A minibinder against a Bacillota hydrolase

The binder covers a patch of a Bacillota hydrolase made of two short helical stretches, the loop between them, and a neighboring strand and loop. Charged side chains mingle there with aromatic rings and accessible backbone groups. The 94-residue binder meets this surface with a strand, an acidic loop and its second helix.

Target sequence: MAQEANVLMGLSVKAMIFHEGKLLLLQKNDAEGLHHWEFPGGGLRFTEDFEAGLRREVREETGLSITLEAPAGIWSYQKKDGQFLNGVIFTAMADTDKVSLSEEHLAYRWVTPEELPSYRLHGSLQRSLKQMKQFSYEKSHALLRGFLSAI

Starting binder: SRRRELLDAALARMRERAPDIARSERAYADVEIELESGEVRPFRLDLSRDEDEEDDEERAEYIMLWFRGALRLGLRDAEKRSPLRRVRVSVELG

Predicted complex (target, then binder):
Amino acid sequence: MAQEANVLMGLSVKAMIFHEGKLLLLQKNDAEGLHHWEFPGGGLRFTEDFEAGLRREVREETGLSITLEAPAGIWSYQKKDGQFLNGVIFTAMADTDKVSLSEEHLAYRWVTPEELPSYRLHGSLQRSLKQMKQFSYEKSHALLRGFLSAI
Amino acid sequence: SRRRELLDAALARMRERAPDIARSERAYADVEIELESGEVRPFRLDLSRDEDEEDDEERAEYIMLWFRGALRLGLRDAEKRSPLRRVRVSVELG
Repeated sequence: MAQEANVLMGLSVKAMIFHEGKLLLLQKNDAEGLHHWEFPGGGLRFTEDFEAGLRREVREETGLSITLEAPAGIWSYQKKDGQFLNGVIFTAMADTDKVSLSEEHLAYRWVTPEELPSYRLHGSLQRSLKQMKQFSYEKSHALLRGFLSAI
Repeated sequence: SRRRELLDAALARMRERAPDIARSERAYADVEIELESGEVRPFRLDLSRDEDEEDDEERAEYIMLWFRGALRLGLRDAEKRSPLRRVRVSVELG
């Protein structure tokens, strides 16, 4: 066929999981040895919406059951080969802090806000956190509040 | 406070180093927190480039955020044991 085939772009989901005021971080088990910290999550399957995929990934990686709360940010990163990696970050609550790790991660930590900056996160994730902080400022935008108040 | 003074001084010196660190493939910061008791509490940060990091300015920013976070926590914890004396930072490139 002379027409270019449609190329599906992978979509990932991650969760900022809270329990009693602390946030869950997982330490990545990567072959390169940098072992940076991340949020639980992974790629969506064709048959999953965001919630189903996130619940599956979190259970597989941590054994936790979560209650999804809200989308918190987006994540987009272009690899050296030109491929984009895209994702959505959600907030979620766990009913326990008991974590059972998979082989994908070396360690976990439930961290306070004061402790979070002491962990090395992937640069693209750090960029997403900065964007989420800026978006909170713009959330007070009078026009947006006016339209949302109408419904 | 003494904790704030030591933190700010270390940050100023690290900020001078951050551009060189950001351009390096491998980099480490060795930190020693010395207490008035004579106890030394060391820690090490692996600041090496992630395979995905191509923007040196952005990397330098993240290095400073991470260094600040780690040192602030280390100083807080050390101060619980004894008054703080000084902080030494050495940077290894390559």

All structures and outcomes here are computed, and none has been confirmed by experiment. Each variant is made from the baseline, the best design so far, and compared with it. Residues belong to the binder unless assigned to the target.

1. D52F/W66Q/L73D/R76Y. Loop residue D52 touches target Y77 and hydrogen-bonds to H122. On the helix, W66 covers target S118 to R120, L73 meets target E115, and R76 pairs with target E114. The variant greatly weakens the predicted association. No reliable binding geometry emerges; lost aromatic cover and an acid placed near target E115 are possible causes.

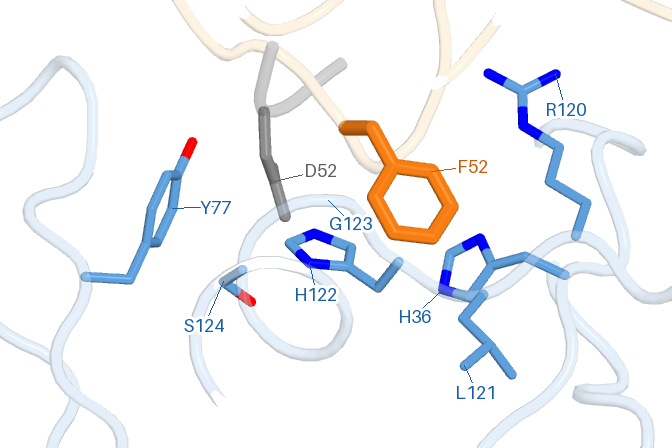
D52F overlaid on the earlier pose near target Y77 and H122, with the old side chain gray, the new orange and target residues blue. The close-ups each come from a single predicted structure, whose polar contacts are dashed; the text goes by what most predictions agree on, which may be fewer bonds.

2. L47I/D52M. In the loop, L47 grazes target R120, while D52 engages target Y77 and H122. Predicted binding is impaired. I47 remains peripheral, and M52 keeps the ring contact but loses the hydrogen bond to target H122, the likelier cost.

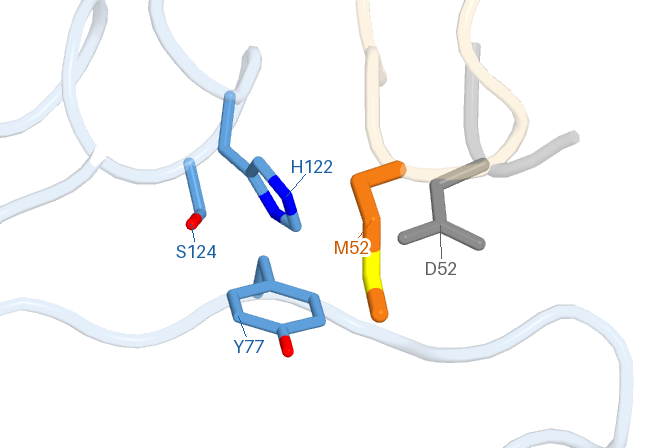
D52M beside target Y77, H122 and S124.

3. D46W/D52V/G69W/R76D. Strand residue D46 bonds through its backbone to target R120, and D52 to target H122. Helical G69 skims target P117 and S118, and R76 pairs with target E114. In the prediction, this combination loses heavily. Its placement is uncertain, but tryptophan may crowd the helix face, and D76 turns an attraction into a likely repulsion.

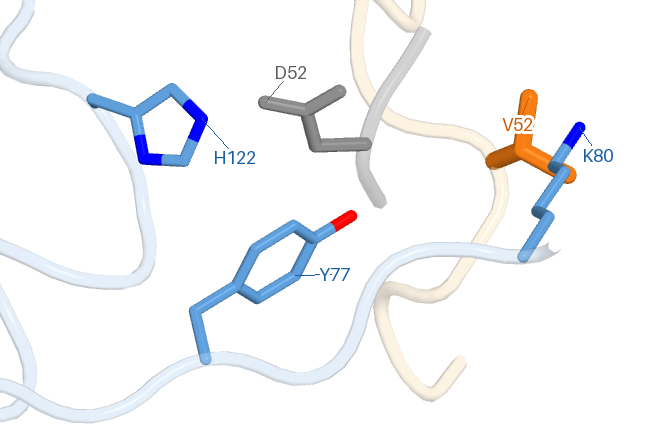
D52V overlaid on the earlier pose near target Y77, K80 and H122.

4. A70L/L73R. These helix positions rest against target S118 and E115, respectively. The variant is predicted to be a poorer binder. L70 still meets target S118, and R73 hydrogen-bonds to that serine instead of pairing with target E115. The new bond may not repay the lost leucine contact.

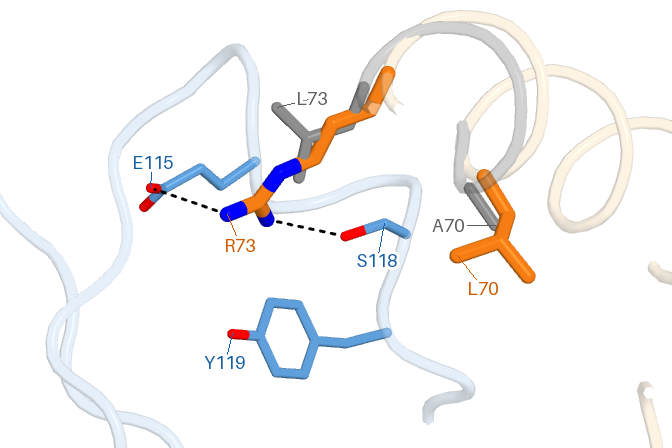
L73R and A70L beside target E115, S118 and Y119.

5. D46G/A70G. The strand's D46 bonds to target R120, and the helix's A70 touches target S118. The computed effect is strongly unfavorable. The complex cannot be placed with confidence, perhaps because glycine loosens both strand and helix.

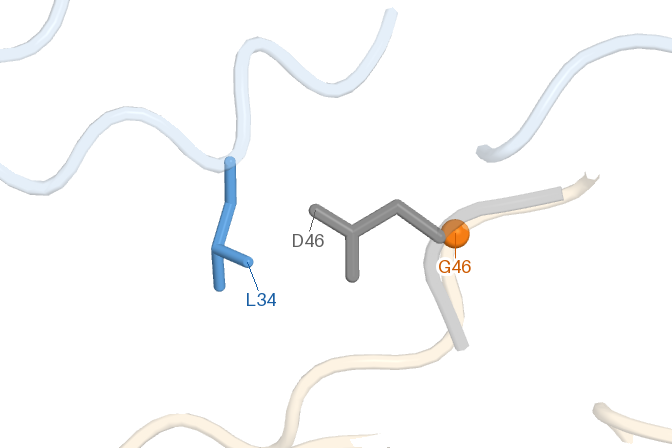
D46G overlaid on the earlier pose near target L34.

6. E51D/E54L/W66Y/A70R. In the loop, E51 brushes target K80 and E54 has no stable partner. On the helix, W66 covers target S118 to R120 and A70 touches target S118. The mutations strengthen the predicted association and form the new baseline. D51 makes backbone hydrogen bonds with target Y77 and H122, and L54 settles against target G123. Y66 and R70 keep similar packing, although the bond from position 66 to target S118 and the salt bridge from E53 to target R120 disappear. A better-seated loop may explain the gain, but no mutation is isolated.

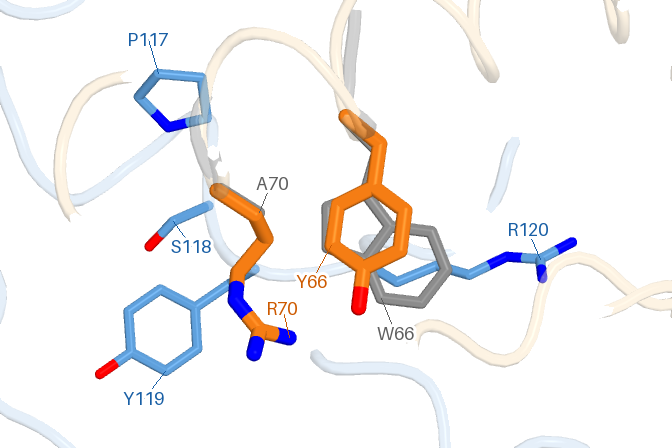
W66Y and A70R beside target P117 to R120.

7. Y62F/L65F. On the helix, Y62 lies against target R120 and Q126 and bonds to the L121 backbone; L65 touches target P117 and I151. Modelled binding suffers. F62 keeps its packing but has no hydroxyl to bond with, F65 meets target P117 and Q126, and D51 loses its backbone bonds. The hydroxyl probably matters, though added bulk at 65 could also shift the fit.

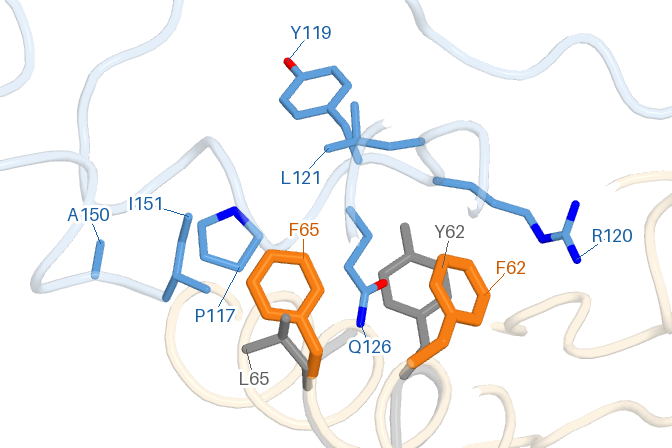
Y62F and L65F among target P117, R120, L121 and Q126.

8. E53D/Y66N. Loop residue E53 leans on target Y77 and Q78, and helical Y66 covers target S118 to R120. The pair is a predicted winner and becomes the baseline. D53 adds a hydrogen bond to the target's Q78 backbone, plus a backbone bond and salt bridge with target R127. D52 gains a bond to the target's G123 backbone, while N66 trades ring packing for one to the P117 backbone. The shorter acid seems to fit well between the target's strand and helix.

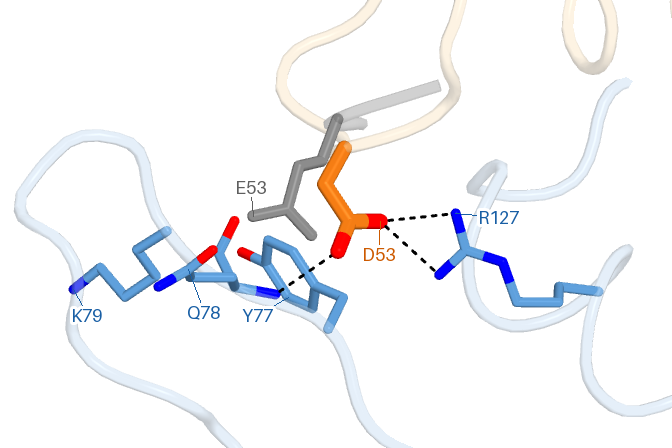
E53D beside target Y77, Q78 and R127.

9. E58R/Y62Q/R70F/V87I. Along the helix, E58 pairs with target R127, Y62 bonds to the target backbone at Y119 and L121, and R70 touches target S118. V87, in the third strand, has no lasting contact. A far poorer binder is predicted. No dependable pose results; R58 would face a like charge, and Q62 lacks tyrosine's ring and reach.

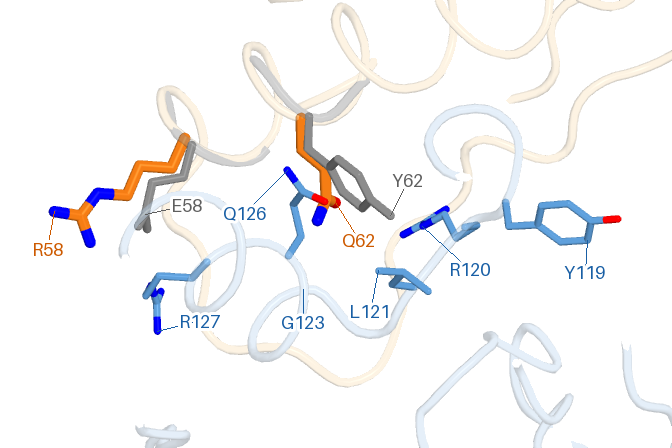
Y62Q and E58R overlaid on the earlier pose near target L121, Q126 and R127.

10. D51G/L54D. In the loop, D51 hydrogen-bonds to target H122 and L54 covers target G123. The modelled effect is sharply unfavorable. The docking becomes uncertain, plausibly because glycine frees the loop while another acid replaces its nonpolar contact.

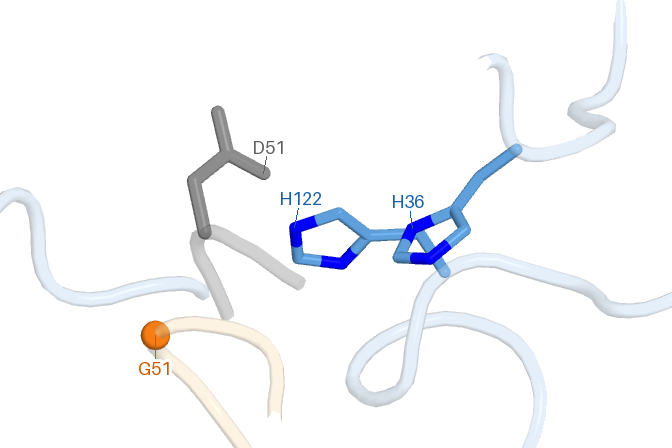
D51G near target H36 and H122.

11. D51L/D53Q/R70F/R72M. In the loop, D51 bonds to target H122 and D53 links target Q78 and R127. On the helix, R70 touches target S118 and R72 grazes target E114. The predicted association is much weaker. No trustworthy arrangement appears, and neutral Q53 could not keep the salt bridge, one possible cause among several.

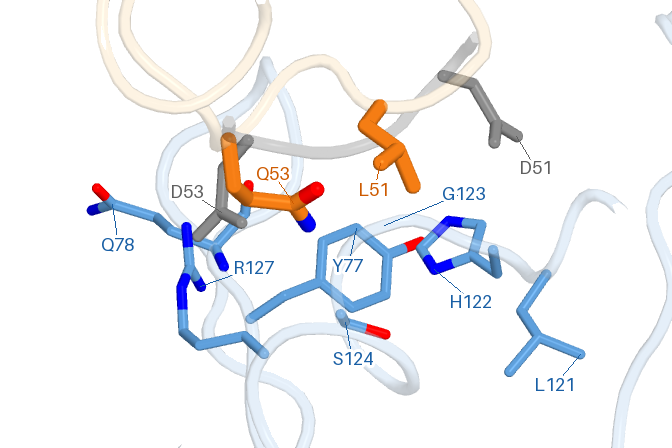
D53Q and D51L overlaid on the earlier pose near target Q78, H122 and R127.

12. D50S/E61I/Y62Q/R76F. Loop residue D50 contacts target L34 and H36. On the helix, E61 and R76 pair with target K130 and E114, and Y62 bonds to the target backbone. Computed binding is severely impaired. The pose is unresolved, as might follow from removing charge pairs together with the tyrosine.

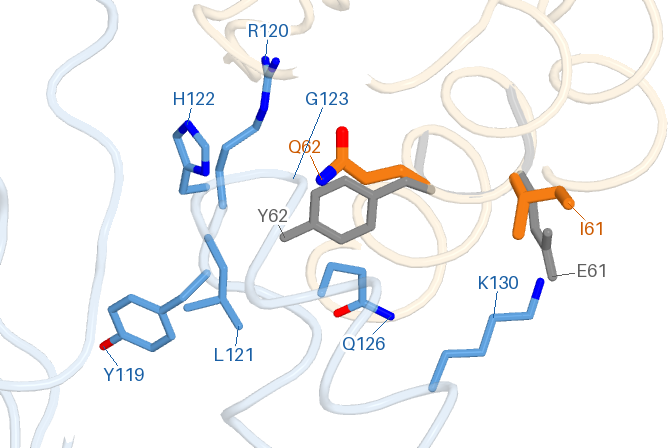
Y62Q and E61I overlaid on the earlier pose near target L121, Q126 and K130.

13. D46V/D52N/D53Y/L65I. The strand's D46 bonds to target R120, the loop's D52 and D53 grip target G123, Q78 and R127, and the helix's L65 touches target P117. The prediction makes this a heavy loser. V46 and I65 keep their contacts, but N52 disengages. Y53 hydrogen-bonds to target R127 without a salt bridge, and Y62 loses its bonds to the target backbone. The loop apparently needs its small acids.

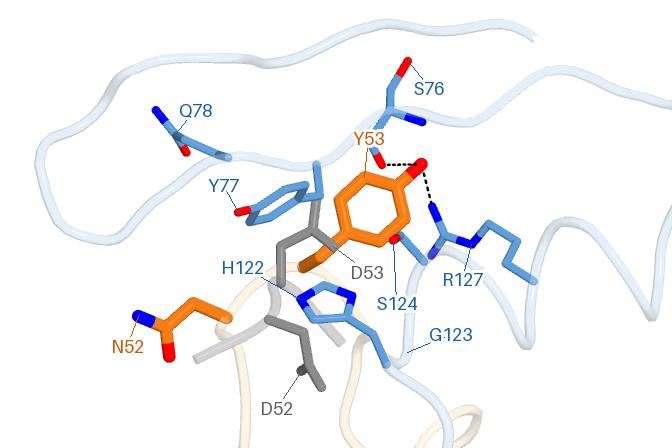
D53Y and D52N among target Y77, Q78, G123 and R127.

14. N66K/R70H. On the helix, N66 bonds to the target's P117 backbone and R70 touches target S118. The result is expected to be a much poorer binder. With no credible pose the cause is unclear, although lysine would bring positive charge near target R120.

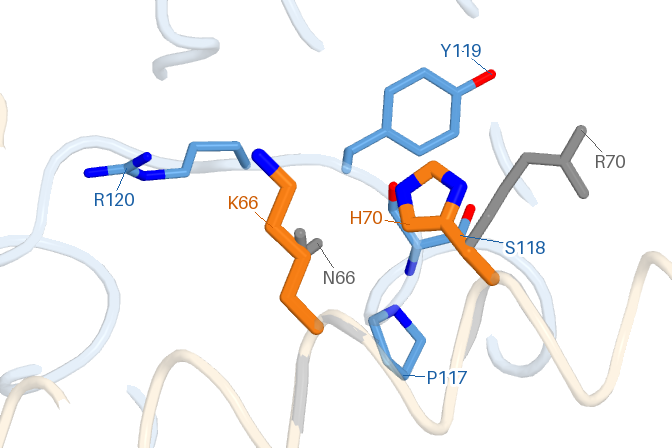
N66K and R70H overlaid on the earlier pose near target P117 to R120.

15. D46N/L54H. The strand's D46 bonds to target R120, and the loop's L54 covers target G123. The computed effect is unfavorable. N46 keeps the backbone bond, but H54 only skims target Q78. D53 loses its bond to that residue and D50 leaves target L34, suggesting that leucine helps hold the loop in register.

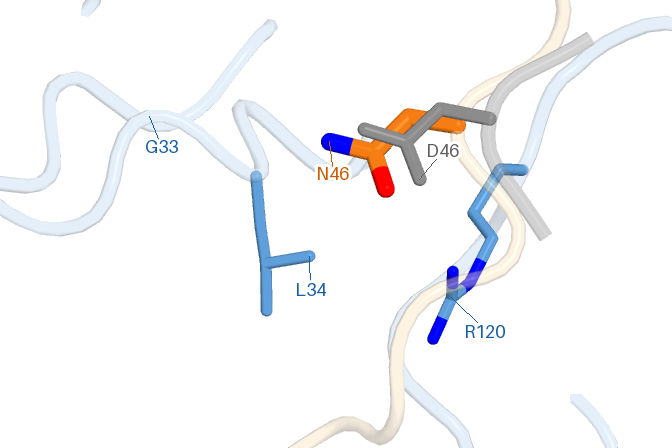
D46N beside target G33, L34 and R120.

16. G69A/R70F. On the helix, G69 lightly contacts target P117 and S118, and R70 rests on the same serine. The mutations greatly weaken the predicted association. The placement is again unreliable. Every variant carrying F70 fares this way, so the ring may be unsuitable, but it is never tested alone.

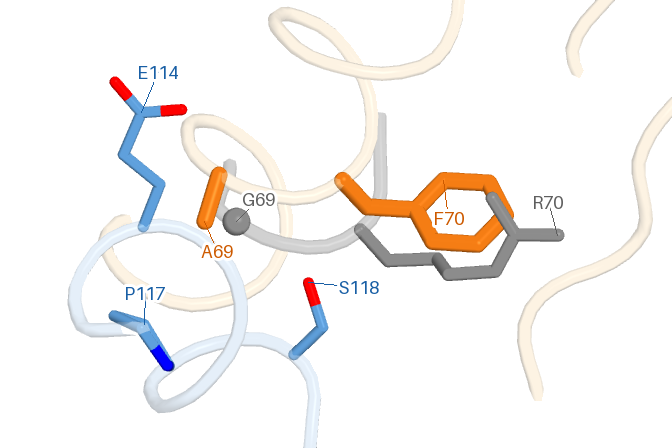
G69A and R70F overlaid on the earlier pose near target E114, P117 and S118.

17. N66Y/G94S. Helical N66 bonds to the target's P117 backbone, while terminal G94 has no steady partner. Predicted binding improves, and both mutations are kept. Y66 again covers target S118 to R120, and Y62 gains packing against target L121 while losing its bond to Y119. S94 stays off the interface, so the restored ring probably supplies the gain, which also suggests that E53D drove variant 8.

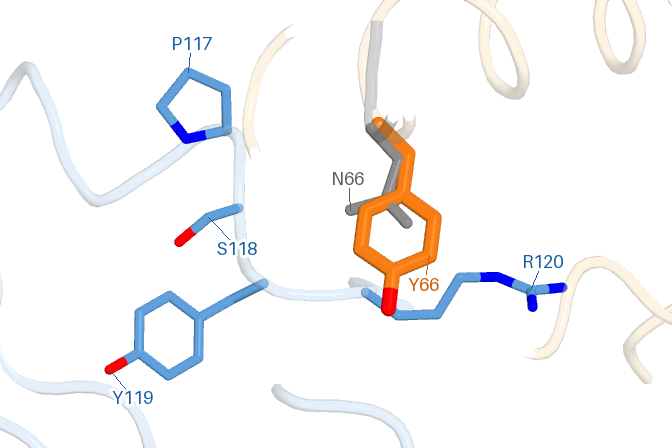
N66Y beside target P117 to R120.

Variant 17 is the best overall, with a confidently modelled interface and far better predicted binding than the start. It carries E51D/E53D/E54L/W66Y/A70R/G94S.

Final binder: SRRRELLDAALARMRERAPDIARSERAYADVEIELESGEVRPFRLDLSRDDDDLDDEERAEYIMLYFRGRLRLGLRDAEKRSPLRRVRVSVELS

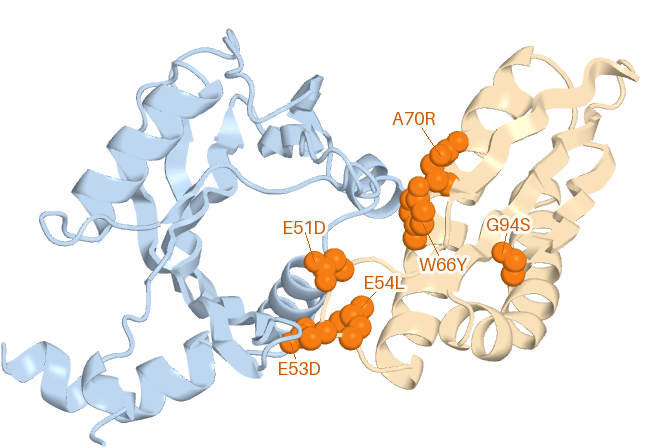
The final complex, with the target pale blue, the binder pale orange and side chains that differ from the start as orange spheres.

The predictions favor a loop of short acids followed by a nonpolar residue: D51 at target H122, D52 and L54 at target G123, and D53 bridging target Q78 and R127. On the helix they favor Y62, whose hydroxyl can reach the target's L121 backbone, and an aromatic ring at 66 across target S118 to R120. The acids E58 and E61 complement target R127 and K130, while the backbone at 46 and 48 holds target R120.

They disfavor replacing the loop aspartates, removing the tyrosine at 62, placing like charges opposite each other, and putting rings at 69 or 70. Because every variant combines mutations, these preferences are firmer as a pattern than at any single position.